# Residue replacements in a minibinder against a bacterial archease

The target was a bacterial archease domain-containing protein. Its binding site ran along a helix bearing both hydrophobic and acidic side chains, and extended onto neighboring loops and strands.

Target sequence: MNAPRWEHFPHQGDVGVRGLGASMEEAFCGAALALTATIADLDTVAPKERVEVKCSAPDKELLLVEWLNALVFEMATRQMLFSHFAVSIEDEHLVGEAWGEPVDRSKHDPAVEVKGATLSELHVERRPEGLWIAQCIVDV

Starting minibinder, 67 residues: MSERERKYRAYEALIEELIESGGRISEEEIREYLADLMDPEEAAEFVAVLRRFYGYYEEVKKAYLAQ

The predicted pose of the binder on its target:
Amino acid sequence: MNAPRWEHFPHQGDVGVRGLGASMEEAFCGAALALTATIADLDTVAPKERVEVKCSAPDKELLLVEWLNALVFEMATRQMLFSHFAVSIEDEHLVGEAWGEPVDRSKHDPAVEVKGATLSELHVERRPEGLWIAQCIVDV
Amino acid sequence: MSERERKYRAYEALIEELIESGGRISEEEIREYLADLMDPEEAAEFVAVLRRFYGYYEEVKKAYLAQ
């Protein structure tokens, strides 16, 4: 199984995060990878400790925002970074798992502090070719 | 403007008010603001999402200030 795909895209002084995959769940995992990649080099973050999050929202776009903001919350309050994710979504209820480790400044060299995910450039959609995207702007 | 876009703009406005007021907007005030956009059950879901966002915002801000 290949890792979820992700990209950054430019948006003025903030960062666009985008996940891509064959399912909405894979795209959400990709968006989470893009979120971590905004802060640190993913290759430096060992997937040692598991954190579970649960999210719900009125629609799939707000569910993405809830997912990313839950991760920002966990990273900030636990002082952790995450590099591996699993997501299960049913009827706009999300159960997510994130694996990572405590921040080590010399190892991870964090570039920014993410304040949260926003509703700017917010899309969760399946393209005609069947590829799912999940994206928004994160405030740094 | 679509119904979804109106709901998202309402969500953003309420987030700004929660931040500016330091969380002093009541659930009843939020529900009244949403009353023209959605039924009470949907409004309850939006209230829950808004309150969770504000809770996250406050805790993230505290965590960064403690560093």

All structures were modeled, so every effect on binding is a prediction rather than a measurement. Each design was built on the running best and compared with it, and only improvements were carried forward. Replacements were always in the binder, which met the target through its first and third helices.

## Phenylalanine 53 to glutamine

With glutamine at position 53, the target was predicted to be held more tightly. Phenylalanine, on the third helix, had only grazed the target's Asn69, whereas glutamine hydrogen-bonded to both Asn69 and Glu66. An amide probably suited this polar patch better than a nonpolar ring. This design became the running best.

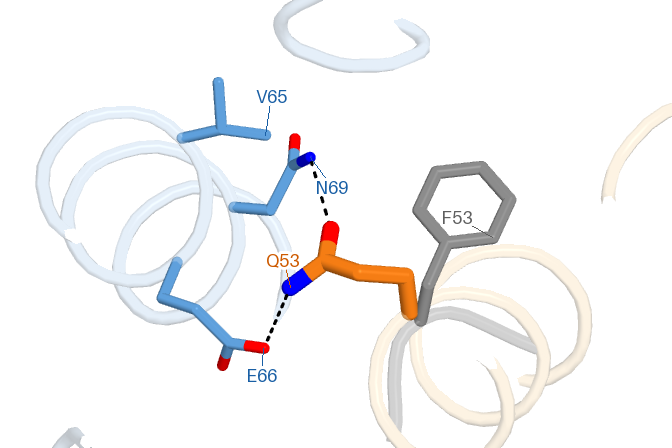
Phenylalanine 53 (gray) to glutamine (orange), with target Val65, Glu66 and Asn69 in blue. Here and below, any dashes link polar atoms that lie close in one sampled model; a bond that most other predictions lack is treated as absent in the text.

## Valine 49 to glutamate

Glutamate 49, placed in the running best, shifted predicted binding very unfavorably. Valine had rested against the target's Ala57 and Glu66. Glutamate reached Pro58 but brought its negative charge near Glu66, suggesting repulsion.

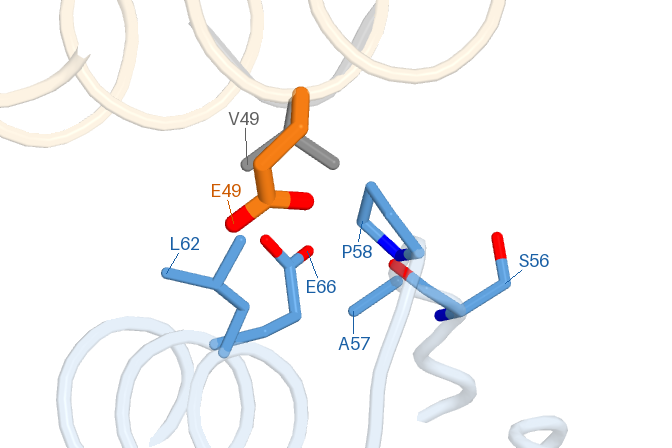
Valine 49 to glutamate, with target Ala57, Pro58 and Glu66.

## Valine 60 to methionine

The binder was given methionine at position 60, and its modeled grip loosened greatly. Valine had fitted against the target's Val72, Phe73 and Ala76. Methionine lost Ala76, and binder Ala63 and Tyr64 also lost contacts, as though the longer side chain had displaced this end of the helix.

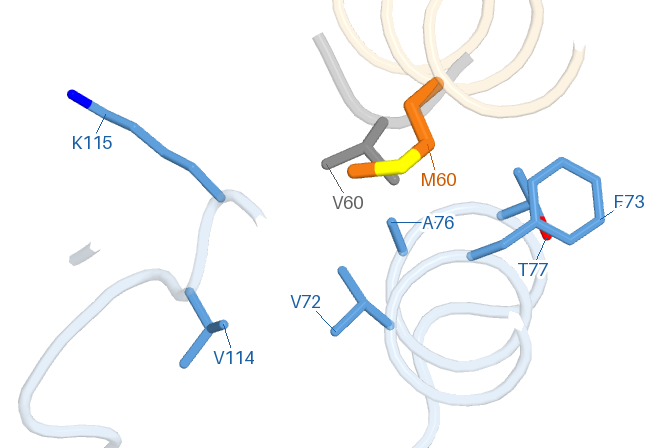
Valine 60 to methionine, with target Val72, Phe73 and Ala76.

## Valine 49 to phenylalanine

Predicted affinity for the Phe49 variant went up. The ring kept valine's contact with target Ala57 and traded Glu66 for Pro58, Leu62 and Val65, apparently filling a hydrophobic patch more completely. Phe49 joined Gln53 in the running best.

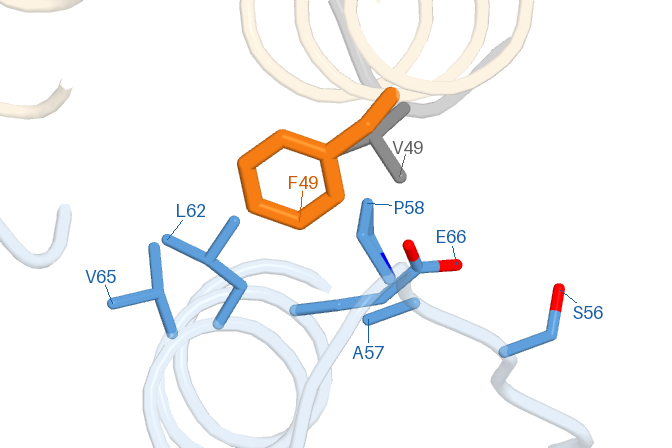
Valine 49 to phenylalanine, with target Ala57, Pro58, Leu62 and Val65.

## Glutamate 45 to arginine, tyrosine 56 to isoleucine, glutamate 59 to histidine

With these replacements, the target was expected to be held about as tightly. Arg45 drew back from target Pro58, while His59 still met Phe73. Ile56 retained target Asn69 and Phe73 but lost Glu66 and Ala70. Added contacts from binder Phe49 may have compensated.

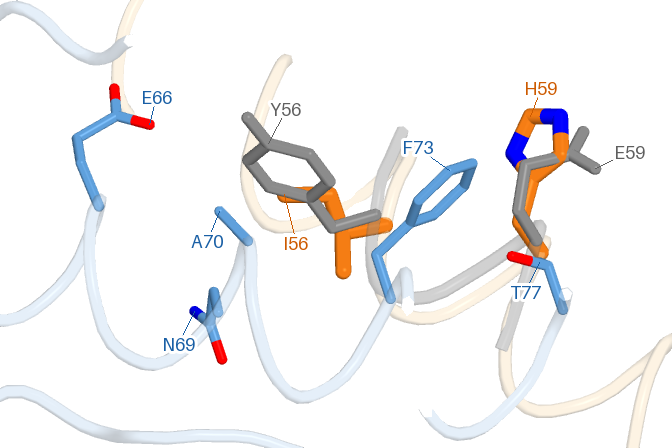
Tyrosine 56 to isoleucine and glutamate 59 to histidine, with target Asn69 and Phe73.

## Tyrosine 8 to proline, phenylalanine 46 to isoleucine, tyrosine 64 to glutamine

Together, these shifted computed binding unfavorably. Proline, which tends to disrupt helices, lost the first-helix tyrosine's hold on target Asp59 and nearby leucines. Ile46 moved from target Leu62 to Pro58, and Gln64 gave up target Ala76. No single replacement could be blamed.

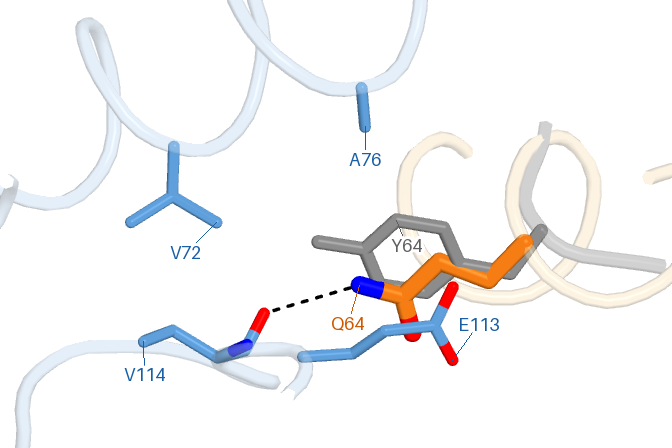
Tyrosine 64 to glutamine, with target Ala76, Glu113 and Val114.

## Glutamate 45 to aspartate

The binder received aspartate at position 45, and its predicted grip stayed about the same. The shorter acid scarcely reached the target's Pro58, where glutamate had rested, suggesting that this contact mattered little.

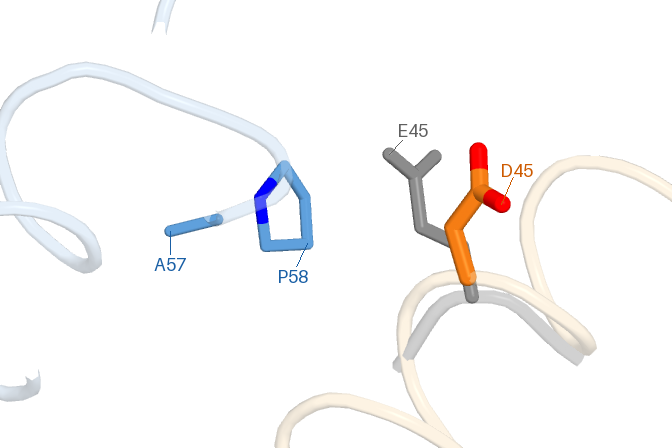
Glutamate 45 to aspartate, with target Ala57 and Pro58.

## Arginine 4 to methionine, phenylalanine 49 to methionine, arginine 52 to histidine

Predicted affinity for this variant fell sharply. Met4 lost a hydrogen bond to the backbone of target Leu122, and Met49 kept only Leu62 of the ring's partners. His52 hydrogen-bonded to target Glu66 but lacked arginine's salt bridge there and its bond to the Ser56 backbone. Any of these losses could have contributed.

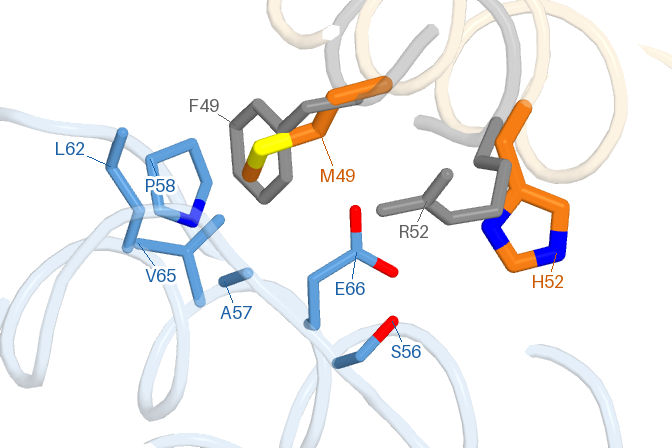
Phenylalanine 49 to methionine and arginine 52 to histidine, with target Ser56, Leu62 and Glu66.

## Tyrosine 8 to lysine, arginine 24 to glycine, phenylalanine 49 to alanine

With this set, the target was predicted to be held far more weakly, and the binder could not be placed reliably. Its loop residue Arg24 had made no lasting contact, so removing two aromatic rings from around target Leu62 was the likelier cause.

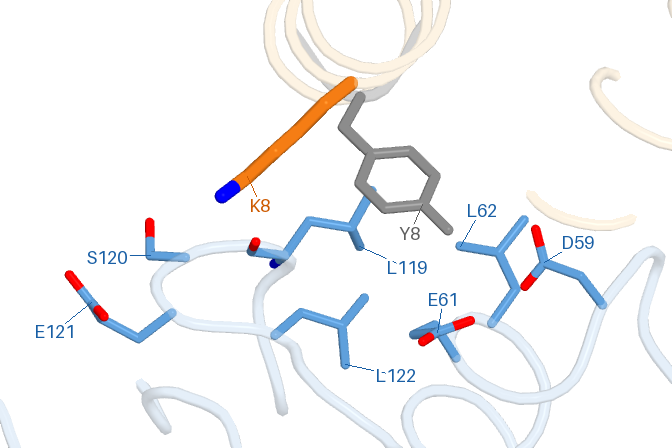
Tyrosine 8 to lysine, laid onto the earlier design's pose, with target Asp59, Leu62 and Leu119.

## Phenylalanine 46 to methionine, arginine 52 to tyrosine, tyrosine 64 to histidine

Placed in the running best, these weakened modeled binding. Met46 preserved the contact with target Leu62, but Tyr52 lost arginine's bonds to target Ser56 and Glu66. His64 lost target Ala76 and the hydrogen bond to the Val114 backbone. The missing polar anchors plausibly mattered.

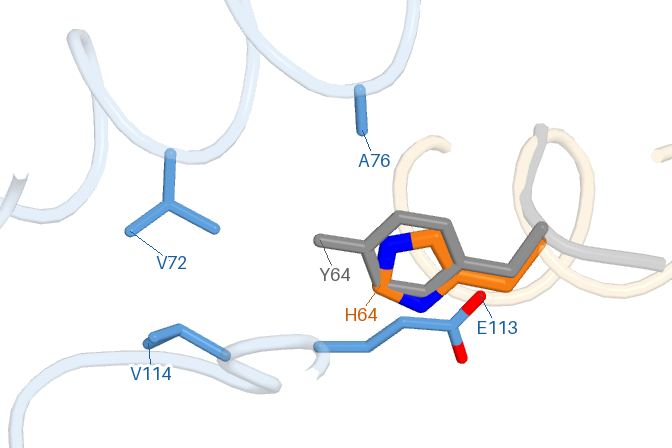
Tyrosine 64 to histidine, with target Ala76, Glu113 and Val114.

## Phenylalanine 49 to lysine

The binder was altered to carry Lys49, which greatly loosened its predicted grip. No dependable pose emerged, but a charged side chain probably suited the target's Pro58, Leu62 and Val65 much less than the ring had.

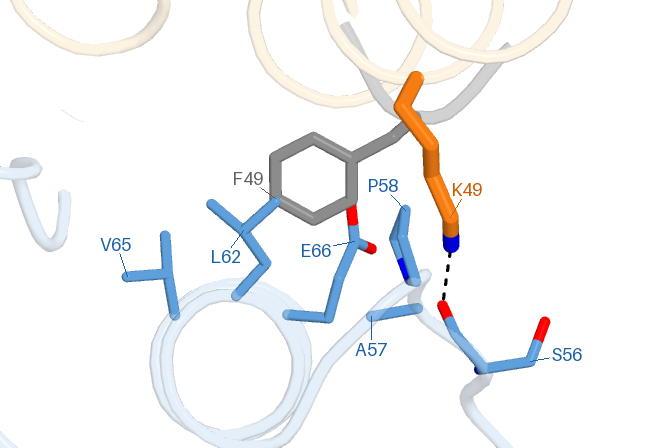
Phenylalanine 49 to lysine, with target Pro58, Leu62 and Val65.

## Tyrosine 8 to isoleucine

Predicted affinity for the Ile8 variant stayed about level. Isoleucine kept target Leu119 while losing Leu62, Leu122 and the hydrogen bond to Asp59, so those interactions appeared dispensable.

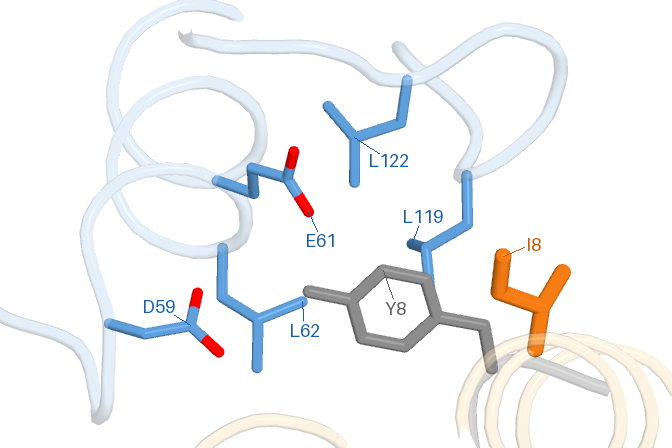
Tyrosine 8 to isoleucine, with target Asp59, Leu62 and Leu119.

## Phenylalanine 49 to asparagine

With asparagine at position 49, the target was expected to be held far more weakly. The small polar side chain touched only target Pro58, losing Ala57, Leu62 and Val65. Because asparagine is neutral, lost hydrophobic packing seemed costly even without an added charge.

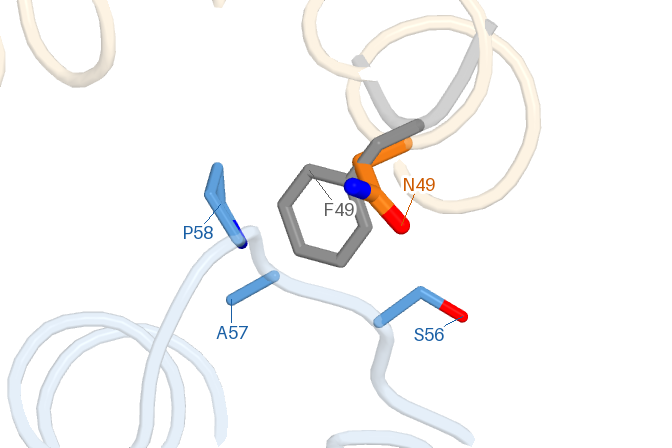
Phenylalanine 49 to asparagine, the old binder laid onto the new pose, with target Ser56, Ala57 and Pro58.

## Tyrosine 8 to valine

Valine 8, placed in the running best, left computed binding roughly where it was. Like isoleucine, it retained only target Leu119, suggesting that a modest hydrophobic side chain sufficed here. Tyr8 stayed in the running best.

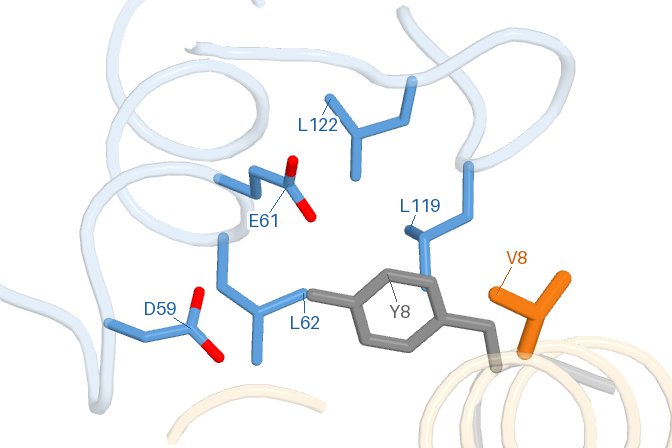
Tyrosine 8 to valine, with target Asp59, Leu62 and Leu119.

## Tyrosine 8 to lysine, tyrosine 56 to leucine, alanine 63 to tryptophan

The binder took all three replacements, and its modeled grip became far looser. Tyr56 had lain along the target's helix, and Ala63 against target Ala76 and Thr77. Crowding by tryptophan or lysine's charge beside Leu119 might have hurt, but there was no reliable pose to check.

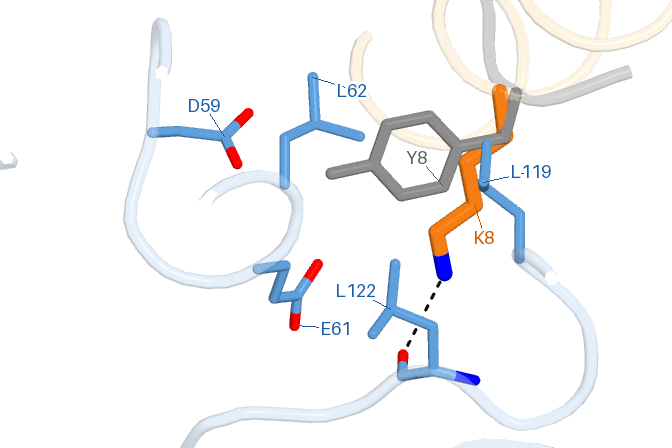
Tyrosine 8 to lysine, with target Leu62, Leu119 and Leu122.

## Tyrosine 11 to valine, glutamate 12 to methionine, valine 60 to tyrosine

Predicted affinity for this variant went down. Val11 and Met12 still touched target Leu119, though glutamate's hydrogen bond to its backbone vanished. Tyr60 left the target's Val72, Phe73 and Ala76 for Glu113 and Lys115, and binder Tyr64 lost its bond to target Val114. As with methionine, position 60 seemed intolerant of bulk, although this design did not isolate it.

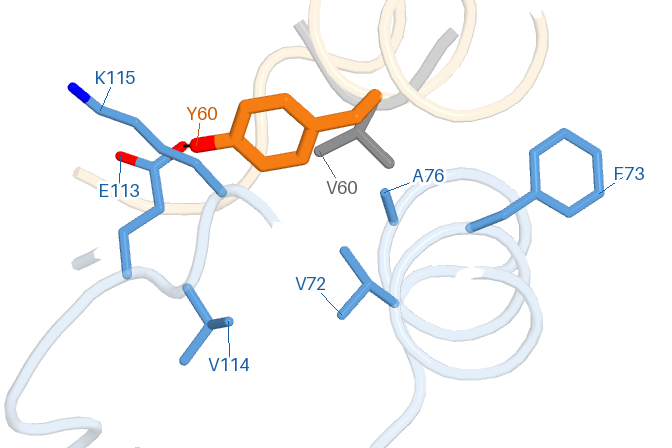
Valine 60 to tyrosine, with target Val72, Phe73, Glu113 and Lys115.

## Arginine 4 to lysine, phenylalanine 46 to tyrosine, glutamate 59 to glycine

With these replacements, the target was predicted to be held more tightly. Lys4 exchanged a hydrogen bond to the backbone of target Leu122 for a salt bridge with Glu61, despite lying near the target's Lys60. Tyr46 added target Pro58 to Leu62, while Gly59 largely gave up Phe73. The new contacts may have outweighed the losses, but credit could not be divided. All three entered the running best.

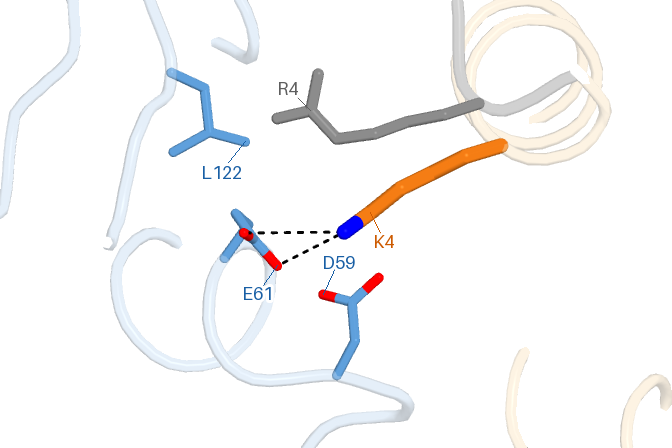
Arginine 4 to lysine, with target Asp59, Glu61 and Leu122.

## Glycine 22 to aspartate, tyrosine 57 to leucine, alanine 63 to valine

Added to the running best, these left predicted binding about where it was. Loop position 22 still made no lasting contact, Leu57 merely brushed the target, and Val63 met target Ala76 and Thr77 as alanine had. None was kept.

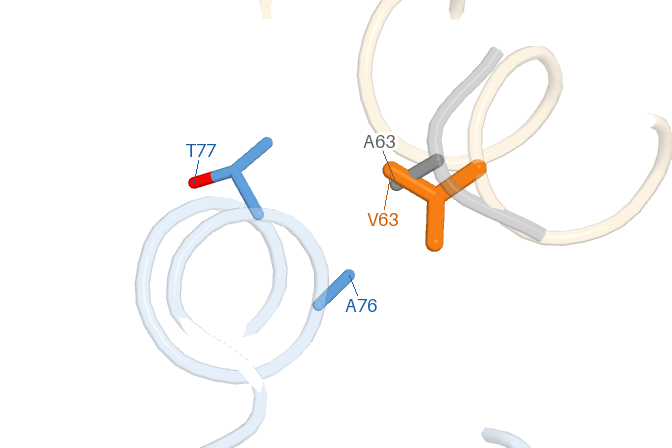
Alanine 63 to valine, with target Ala76 and Thr77.

## The overall best design

The best design combined arginine 4 to lysine, phenylalanine 46 to tyrosine, valine 49 to phenylalanine, phenylalanine 53 to glutamine and glutamate 59 to glycine. Its predicted binding was far better than at the start, and its interface was modeled with confidence.

Final sequence: MSEKERKYRAYEALIEELIESGGRISEEEIREYLADLMDPEEAAEYVAFLRRQYGYYEGVKKAYLAQ

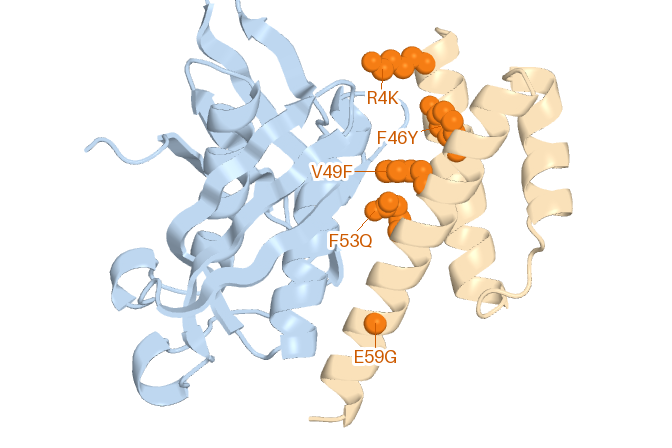
The final complex, with the target pale blue, the binder pale orange and the replaced side chains as orange spheres.

## What this target wanted from a binder

The predictions favored a third helix that matched the target patch by patch. Binder position 49 did best with an aromatic ring against target Ala57, Pro58, Leu62 and Val65. Binder Arg52 and Gln53 supplied polar partners for target Ser56, Glu66 and Asn69, with binder Tyr56 packed alongside. Farther along, compact Val60 suited target Val72, Phe73 and Ala76, and binder Tyr64 hydrogen-bonded to the target's backbone at Val114. On the first helix, position 8 accepted aromatic or branched hydrophobic residues against target Leu119.

The predictions disfavored charged or small polar residues at position 49 and larger ones at position 60. Designs that removed Arg52, or put proline or lysine at position 8, also fared worse, though always alongside other replacements.